Scientist: The target is a helix-turn-helix domain containing protein from Actinomycetes.

Target sequence: MSTLTRKGQETRARIVDASALLIREAGAGETSLDDIRAATATSKSQLFHYFPGGREDLLVAVAEHEAAQVLLAQQPWLDQLGPDEAWVRWHRAVIDHYVALGSRCPLGSLTTELGKTSPRSRQVITHLYDVWQSKLAAGIDRRPDSTTDAECGARAILAAIQGGVLMLRVTERVSYLQDALAVSLEALNIEA

Starting minibinder: SPQVARELAATEDQIRETQSLIAKLQRKIPGAGGASREDLEAMIAKSKGRLADLQVEQARLKAQ

Structure prediction before any mutation:
Amino acid sequence: MSTLTRKGQETRARIVDASALLIREAGAGETSLDDIRAATATSKSQLFHYFPGGREDLLVAVAEHEAAQVLLAQQPWLDQLGPDEAWVRWHRAVIDHYVALGSRCPLGSLTTELGKTSPRSRQVITHLYDVWQSKLAAGIDRRPDSTTDAECGARAILAAIQGGVLMLRVTERVSYLQDALAVSLEALNIEA
Amino acid sequence: SPQVARELAATEDQIRETQSLIAKLQRKIPGAGGASREDLEAMIAKSKGRLADLQVEQARLKAQ
Repeated sequence: MSTLTRKGQETRARIVDASALLIREAGAGETSLDDIRAATATSKSQLFHYFPGGREDLLVAVAEHEAAQVLLAQQPWLDQLGPDEAWVRWHRAVIDHYVALGSRCPLGSLTTELGKTSPRSRQVITHLYDVWQSKLAAGIDRRPDSTTDAECGARAILAAIQGGVLMLRVTERVSYLQDALAVSLEALNIEA
Repeated sequence: SPQVARELAATEDQIRETQSLIAKLQRKIPGAGGASREDLEAMIAKSKGRLADLQVEQARLKAQ
């Protein structure tokens, strides 16, 4: 990301926000640069100023934004994990986030579209999971009575979330995600 | 003038692009409900407002 002025940063963010909304509703494969220019009233030269690599740069920027939104939706609890109450609040925040997204998860659509042609999308998703896993592991480590290996437990929780989210998208049933998280918390001796 | 012709062509391109976006979003409406439908309707309304503004600009440029 180049060094932008405050106004430049705000304009770039507006383009990313509008693009994320279009992708959520239409899908990454059906959202063109022309669609984004029309939606944001942005000239071609202005768009390429912010996204010199064109569509790939923009889609990667949207994926980065959406990955950040996944973590933000879990706050403040994700960074306060340790006590039972924080874990209970955190699991509810995860469920609420993915229920609100429904079958139209922007990261899913972006991963599919970018995964065909771009190793950069893999880097975005890997970074999201690394950060997410690290915060979960820290939360497990903060529990004085836990016998759970923090890194293994964090990976198991993250995998359970991804499985539950996949099933939610396919079946429209939140119970897969709810049960996966309940079992994850039970492994930490937490009643959800 | 050559400058007005360039501006008119750019405006007409923007009209086409905005119409294409509206049509794309409208095609998503039948399958949409709840918050998704509300978001689509808001985006369509905003785009229709922009289209109206572009059509006013087109008329202004054609009158020159």

Every structure and binding outcome here comes from prediction rather than measurement.

The first step changes the binder's alanine 10 to glutamate, in helix 1, where it has no steady target contact. Is the variant predicted to bind less or more avidly?

Colleague: More avidly. Glu10 makes no steady contact either, so the contacts don't explain the gain. This variant becomes the parent, the best design so far.

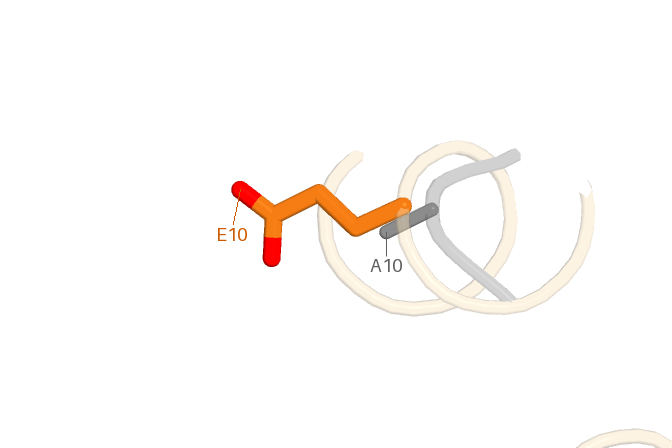
Alanine 10 to glutamate, with no target residue near enough to draw; close-ups show old side chains gray, new ones orange and target residues blue. The close-ups each come from a single predicted structure, whose polar contacts are dashed; the text counts only contacts that most of the models share.

Scientist: Next come glutamate 17 to tyrosine, leucine 25 to glutamine, lysine 28 to arginine and serine 36 to methionine. In the parent, Glu17 forms a salt bridge with target Arg37, Leu25 grazes target Leu22, Lys28 pairs with target Glu30, and Ser36 hydrogen-bonds to target Glu25. Does this do anything to predicted binding?

Colleague: Yes, it weakens it greatly, leaving no reliable placement on the target. Several polar links are disturbed together, so no single change can be blamed.

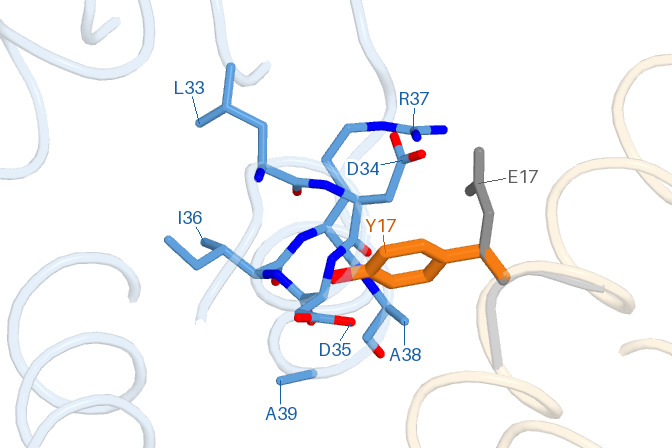
Glutamate 17 to tyrosine, laid onto the parent's pose near target Asp34, Arg37 and Ala38.

Scientist: Binder Lys24, in helix 1, forms a salt bridge with target Asp35 and hydrogen-bonds to the backbone of target Glu30. Does changing lysine 24 to tyrosine leave less predicted affinity?

Colleague: Yes, far less, and the pose becomes uncertain. This acidic patch probably needs lysine's flexible reach and positive charge, which a neutral ring cannot supply.

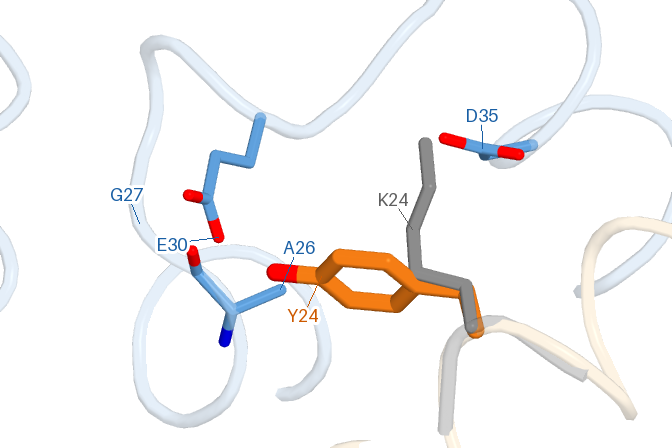
Lysine 24 to tyrosine, laid onto the parent's pose near target Glu30 and Asp35.

Scientist: In helix 2, binder Asp39 rests against target Leu21 and the like-charged Glu25, and pairs with target Arg104. Is the binder improved by aspartate 39 to threonine?

Colleague: It appears not; predicted binding stays about the same. Thr39 still touches target Leu21 and Glu25, while binder Met43 loses touch with Glu25. Relieving the repulsion may offset losing the salt bridge. The parent stays.

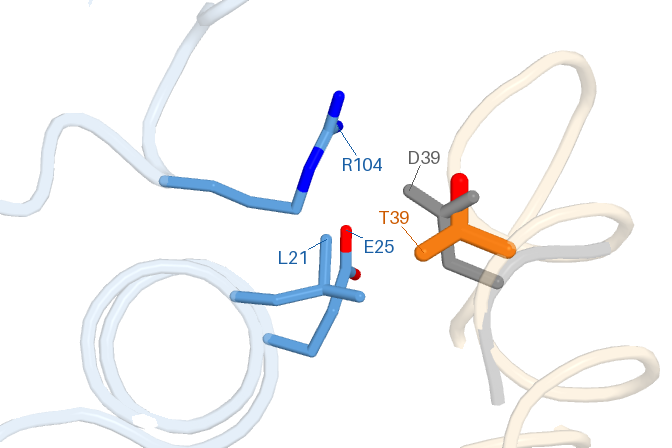
Aspartate 39 to threonine, with target Leu21, Glu25 and Arg104.

Scientist: Take glutamate 17 to histidine, leucine 21 to alanine, lysine 46 to glutamate and arginine 50 to glutamate. Binder Glu17 pairs with target Arg37, and binder Leu21 nestles against target Leu22, Asp35, Ala38 and Ala39. Binder Lys46 brushes target Ala39, and Arg50 leans on target Ala41. Would these make the binder better?

Colleague: Probably not; the prediction looks far worse, with no dependable pose. Shrinking the leucine could leave a cavity, but the other changes, including the charge reversals, may also contribute.

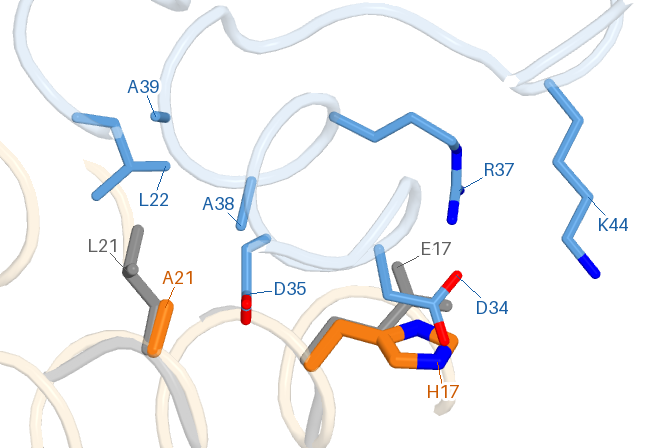
Glutamate 17 to histidine and leucine 21 to alanine, laid onto the parent's pose near target Asp35, Arg37 and Ala38.

Scientist: Back to binder Asp39, beside target Leu21, Glu25 and Arg104. With aspartate 39 to phenylalanine, is predicted binding tightened or loosened?

Colleague: Loosened, by the look of it. The ring touches target Leu21, Leu22 and Glu25, but the salt bridge goes, and binder Met43 loses target Leu21 and Glu25. Since threonine is tolerated, crowding seems a likelier cause than lost charge.

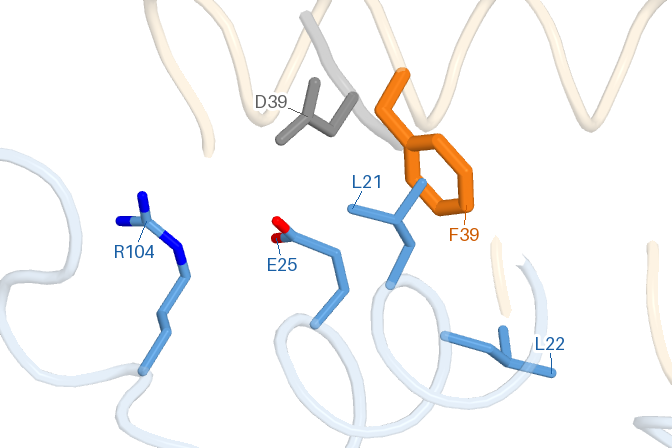
Aspartate 39 to phenylalanine, with target Leu21, Leu22, Glu25 and Arg104.

Scientist: Binder Ser36, in helix 2, hydrogen-bonds to target Glu25. With serine 36 to valine, is binding modelled as less or more avid?

Colleague: Much less avid. Valine lies against target Arg104, but its side chain cannot hydrogen-bond, which probably deprives the target's carboxylate of a useful partner.

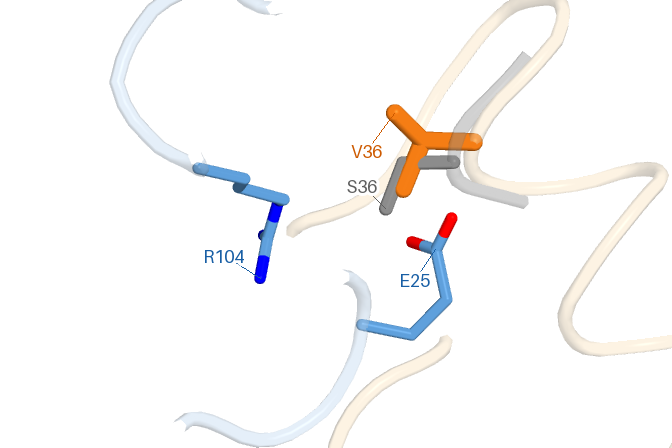
Serine 36 to valine, with target Glu25 and Arg104.

Scientist: Now leucine 21 to histidine, aspartate 39 to valine, lysine 46 to methionine and arginine 50 to methionine. These binder residues currently meet, respectively, the target's Ala38 patch, Glu25 region, Ala39 and Ala41. Does the set affect computed binding at all?

Colleague: Yes, it weakens it sharply, and no convincing complex emerges. A polar ring may suit the alanine patch poorly, though that change isn't isolated.

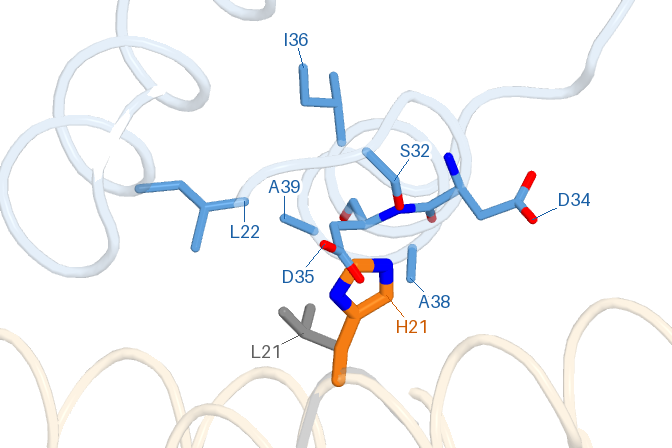
Leucine 21 to histidine, laid onto the parent's pose near target Asp35, Ala38 and Ala39.

Scientist: Binder Met43, in helix 2, lies across target Leu21, Leu22 and Glu25. Does the methionine 43 to phenylalanine variant retain less predicted affinity?

Colleague: Yes, much less. Phe43 keeps both leucines but loses Glu25, and binder Asp39 loses target Leu21. A rigid ring probably fits this surface less well than a flexible chain.

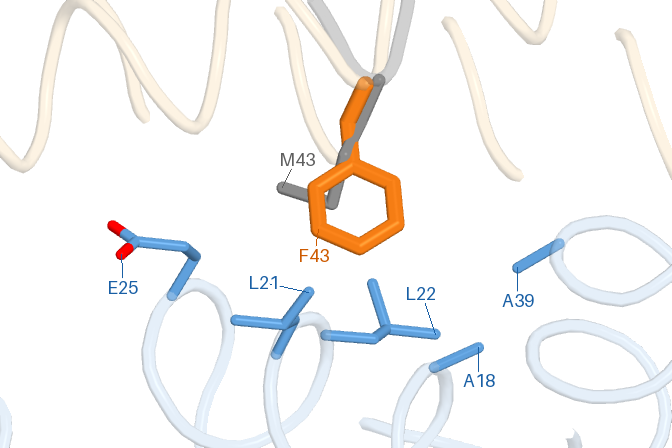
Methionine 43 to phenylalanine, with target Leu21, Leu22 and Glu25.

Scientist: Binder Leu25, in helix 1, only skims target Leu22. Is the design improved by leucine 25 to phenylalanine?

Colleague: It appears not; predicted binding worsens greatly. The ring makes fuller contact with target Leu22, so the contacts don't explain the loss. Its bulk might disturb the binder's own packing.

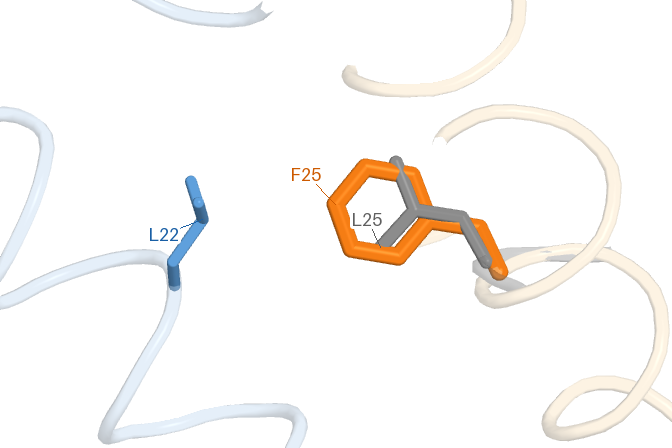
Leucine 25 to phenylalanine, with target Leu22.

Scientist: Consider aspartate 13 to glutamate, glutamate 17 to isoleucine, alanine 35 to glutamate and aspartate 39 to threonine. Binder Asp13 has no steady partner, while Glu17 pairs with target Arg37 but sits beside the like-charged target Asp34. Binder Ala35 grazes target Arg104, with which Asp39 pairs. Would this make the binder better?

Colleague: Probably, yes; predicted binding improves, and this becomes the parent. Glu13 takes over the salt bridge to target Arg37, and Ile17 settles against target Asp34, Arg37 and Ala38. Glu35 still only grazes Arg104, and Thr39 behaves as before. Moving the acid away from Asp34 while adding nonpolar packing plausibly helps, but the credit belongs to the set.

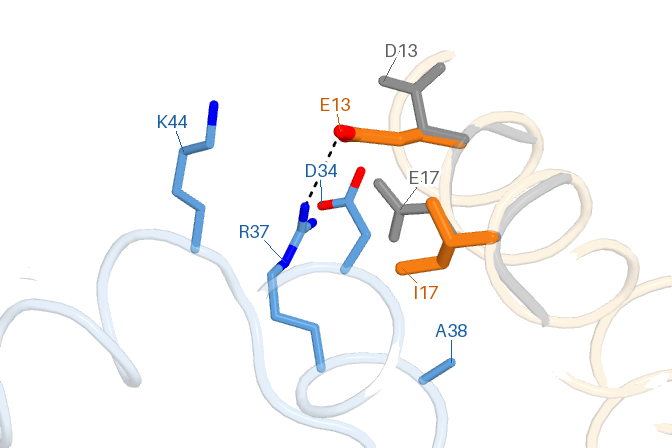
Glutamate 17 to isoleucine and aspartate 13 to glutamate, with target Asp34, Arg37 and Ala38.

Scientist: In this parent, binder Leu21 sits against target Asp35, Ala38 and Ala39. With leucine 21 to isoleucine, is modelled binding tightened or loosened?

Colleague: Greatly loosened, by the look of it, with no trustworthy pose. These residues are equal in size, but isoleucine branches nearer the backbone, suggesting that shape matters here.

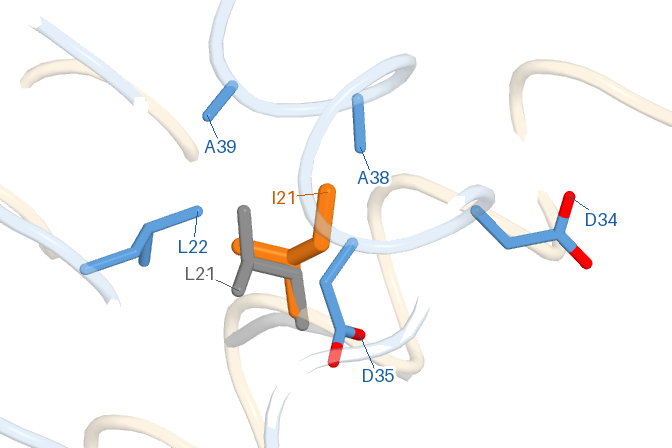
Leucine 21 to isoleucine, laid onto the parent's pose near target Asp35, Ala38 and Ala39.

Scientist: Binder Ser36 now touches target Arg104 as well as hydrogen-bonding to target Glu25. Is the serine 36 to histidine variant expected to bind less or more avidly?

Colleague: About equally avidly, so the parent stays. His36 keeps both interactions and also presses against Glu25, which binder Met43 regains and binder Leu40 loses. Set beside valine, this suggests the hydrogen bond matters more than small size.

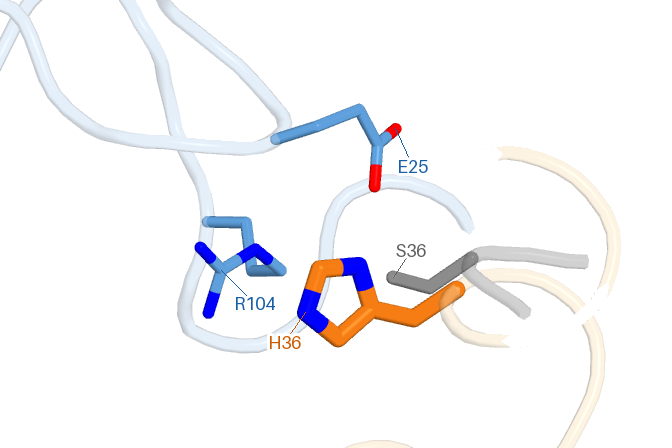
Serine 36 to histidine, with target Glu25 and Arg104.

Scientist: Next are glutamate 13 to threonine, glutamate 35 to glutamine, leucine 40 to isoleucine and arginine 50 to methionine. The old residues respectively pair with target Arg37, skim Arg104, and lean on Glu25 and Ala41. Does this step do anything to predicted binding?

Colleague: Yes, it weakens it severely, and the binder's placement is uncertain. Threonine cannot form the salt bridge, but this step alone cannot separate the causes.

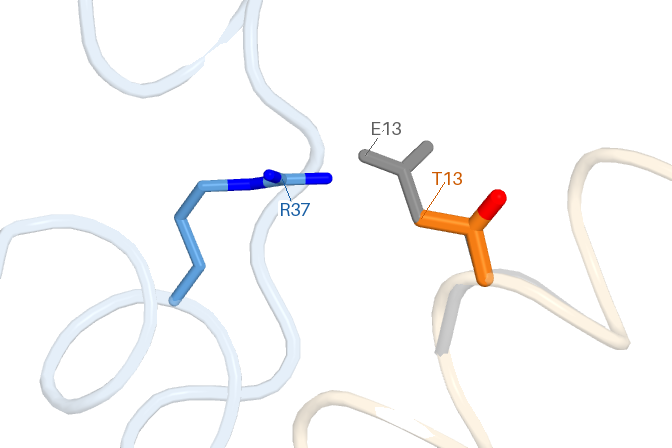
Glutamate 13 to threonine, laid onto the parent's pose near target Arg37.

Scientist: What about leucine 21 to arginine, where the binder meets target Asp35, Ala38 and Ala39? Does it retain less computed affinity?

Colleague: Yes, far less, with no reliable pose. Although Asp35 offers an opposite charge, a long, charged side chain probably cannot replace leucine's close fit against the alanines.

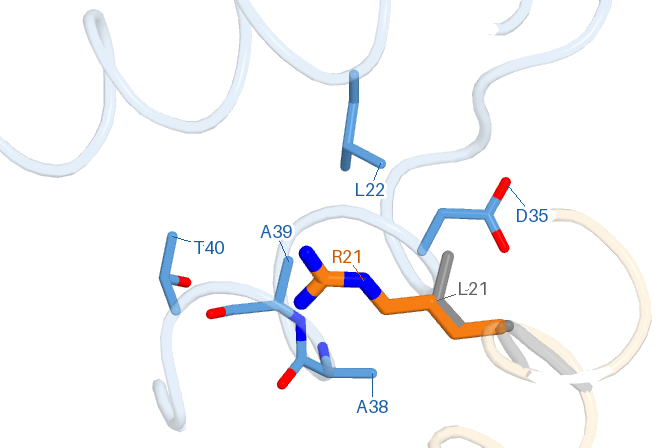
Leucine 21 to arginine, laid onto the parent's pose near target Asp35, Ala38 and Ala39.

Scientist: Now isoleucine 17 to tyrosine, leucine 21 to proline, serine 36 to phenylalanine and arginine 50 to tyrosine. Binder Ile17 and Leu21 both touch target Ala38, Ser36 bonds to target Glu25, and Arg50 rests on target Ala41. Is the binder improved?

Colleague: It appears not; predicted binding falls steeply, without a credible pose. Proline may break helix 1 and phenylalanine cannot supply serine's hydrogen bond, though their effects cannot be separated.

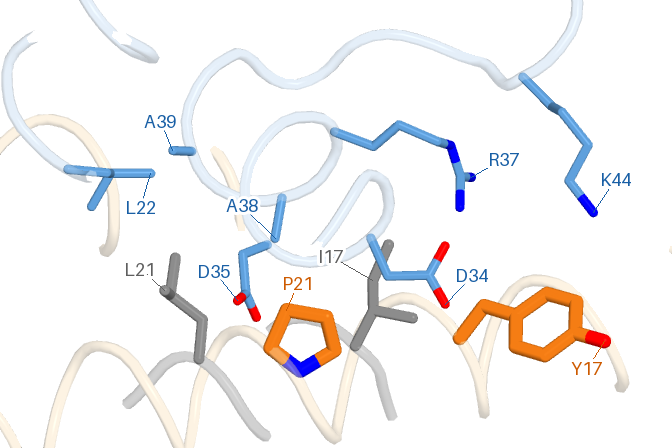
Leucine 21 to proline and isoleucine 17 to tyrosine, with target Asp34, Asp35, Arg37 and Ala38.

Scientist: Binder Gln14, in helix 1, just brushes target Arg37 and Thr42. Would glutamine 14 to tryptophan make the binder better?

Colleague: Probably not; the prediction looks essentially unchanged, and the parent stays. Trp14 spreads over target Arg37, Ala41, Thr42 and Ser43, and binder Arg50 gains a hydrogen bond to the backbone of target Ala38. This edge seems to accept bulk without rewarding it.

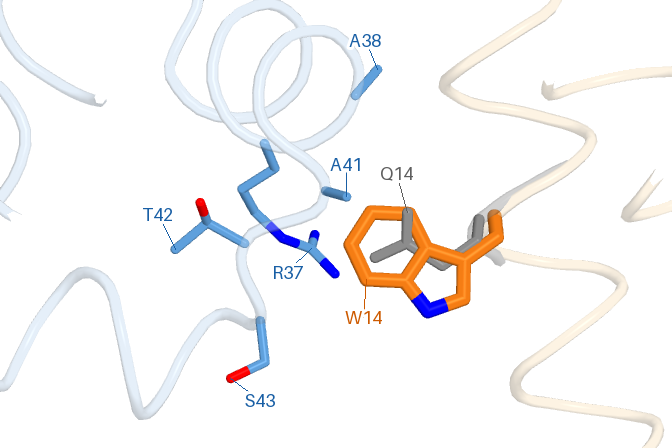
Glutamine 14 to tryptophan, with target Arg37, Ala41, Thr42 and Ser43.

Scientist: Binder Glu13 forms the salt bridge with target Arg37. With glutamate 13 to threonine alone, is predicted binding tightened or loosened?

Colleague: Much loosened, by the look of it, with no dependable pose. Earlier parents manage with aspartate here, but they have Glu17 to pair with Arg37. With isoleucine at 17, the acid at 13 probably becomes crucial.

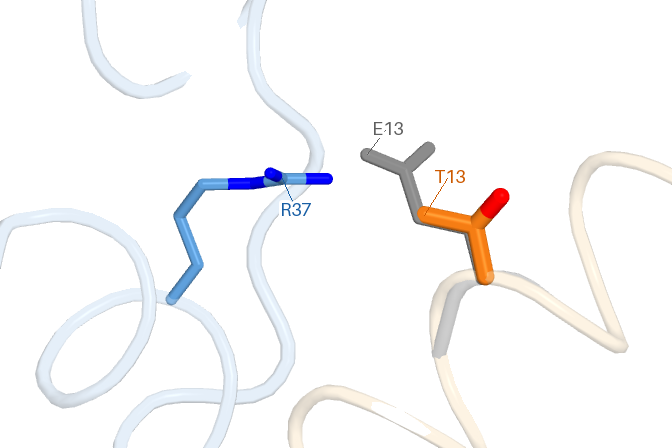
Glutamate 13 to threonine, laid onto the parent's pose near target Arg37.

Scientist: Which design is best overall?

Colleague: The parent carrying Glu10, Glu13, Ile17, Glu35 and Thr39. It is predicted to bind far better than the start, with a confidently modelled interface.

Final sequence: SPQVARELAETEEQIRITQSLIAKLQRKIPGAGGESRETLEAMIAKSKGRLADLQVEQARLKAQ

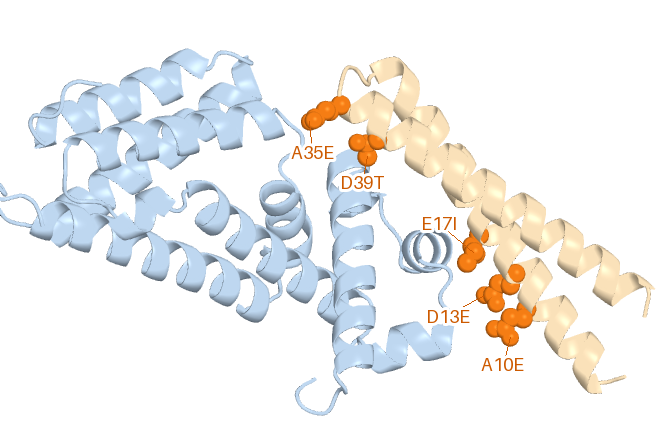
The final complex, with the target pale blue, the binder pale orange and side chains differing from the start as orange spheres.

Scientist: What does this target want from a binder?

Colleague: On helix 1, the predictions favor close nonpolar packing flanked by complementary charges. That means leucine at 21 against target Ala38 and Ala39, glutamate at 13 for target Arg37, and lysine at 24 for target Asp35. Ile17 adds packing and Lys28 pairs with target Glu30, though neither is tested alone.

On helix 2, they favor a hydrogen-bond donor at 36 for target Glu25, a modest side chain at 39, and flexible methionine at 43 against target Leu21 and Leu22. Binder Leu40 and Arg50 complete the interface.

They argue against replacing binder Leu21, even with isoleucine, against leaving target Arg37 or Glu25 without a polar partner, and against aromatic rings at binder positions 24, 25, 39 and 43. Extra contact alone does not reliably improve predicted binding.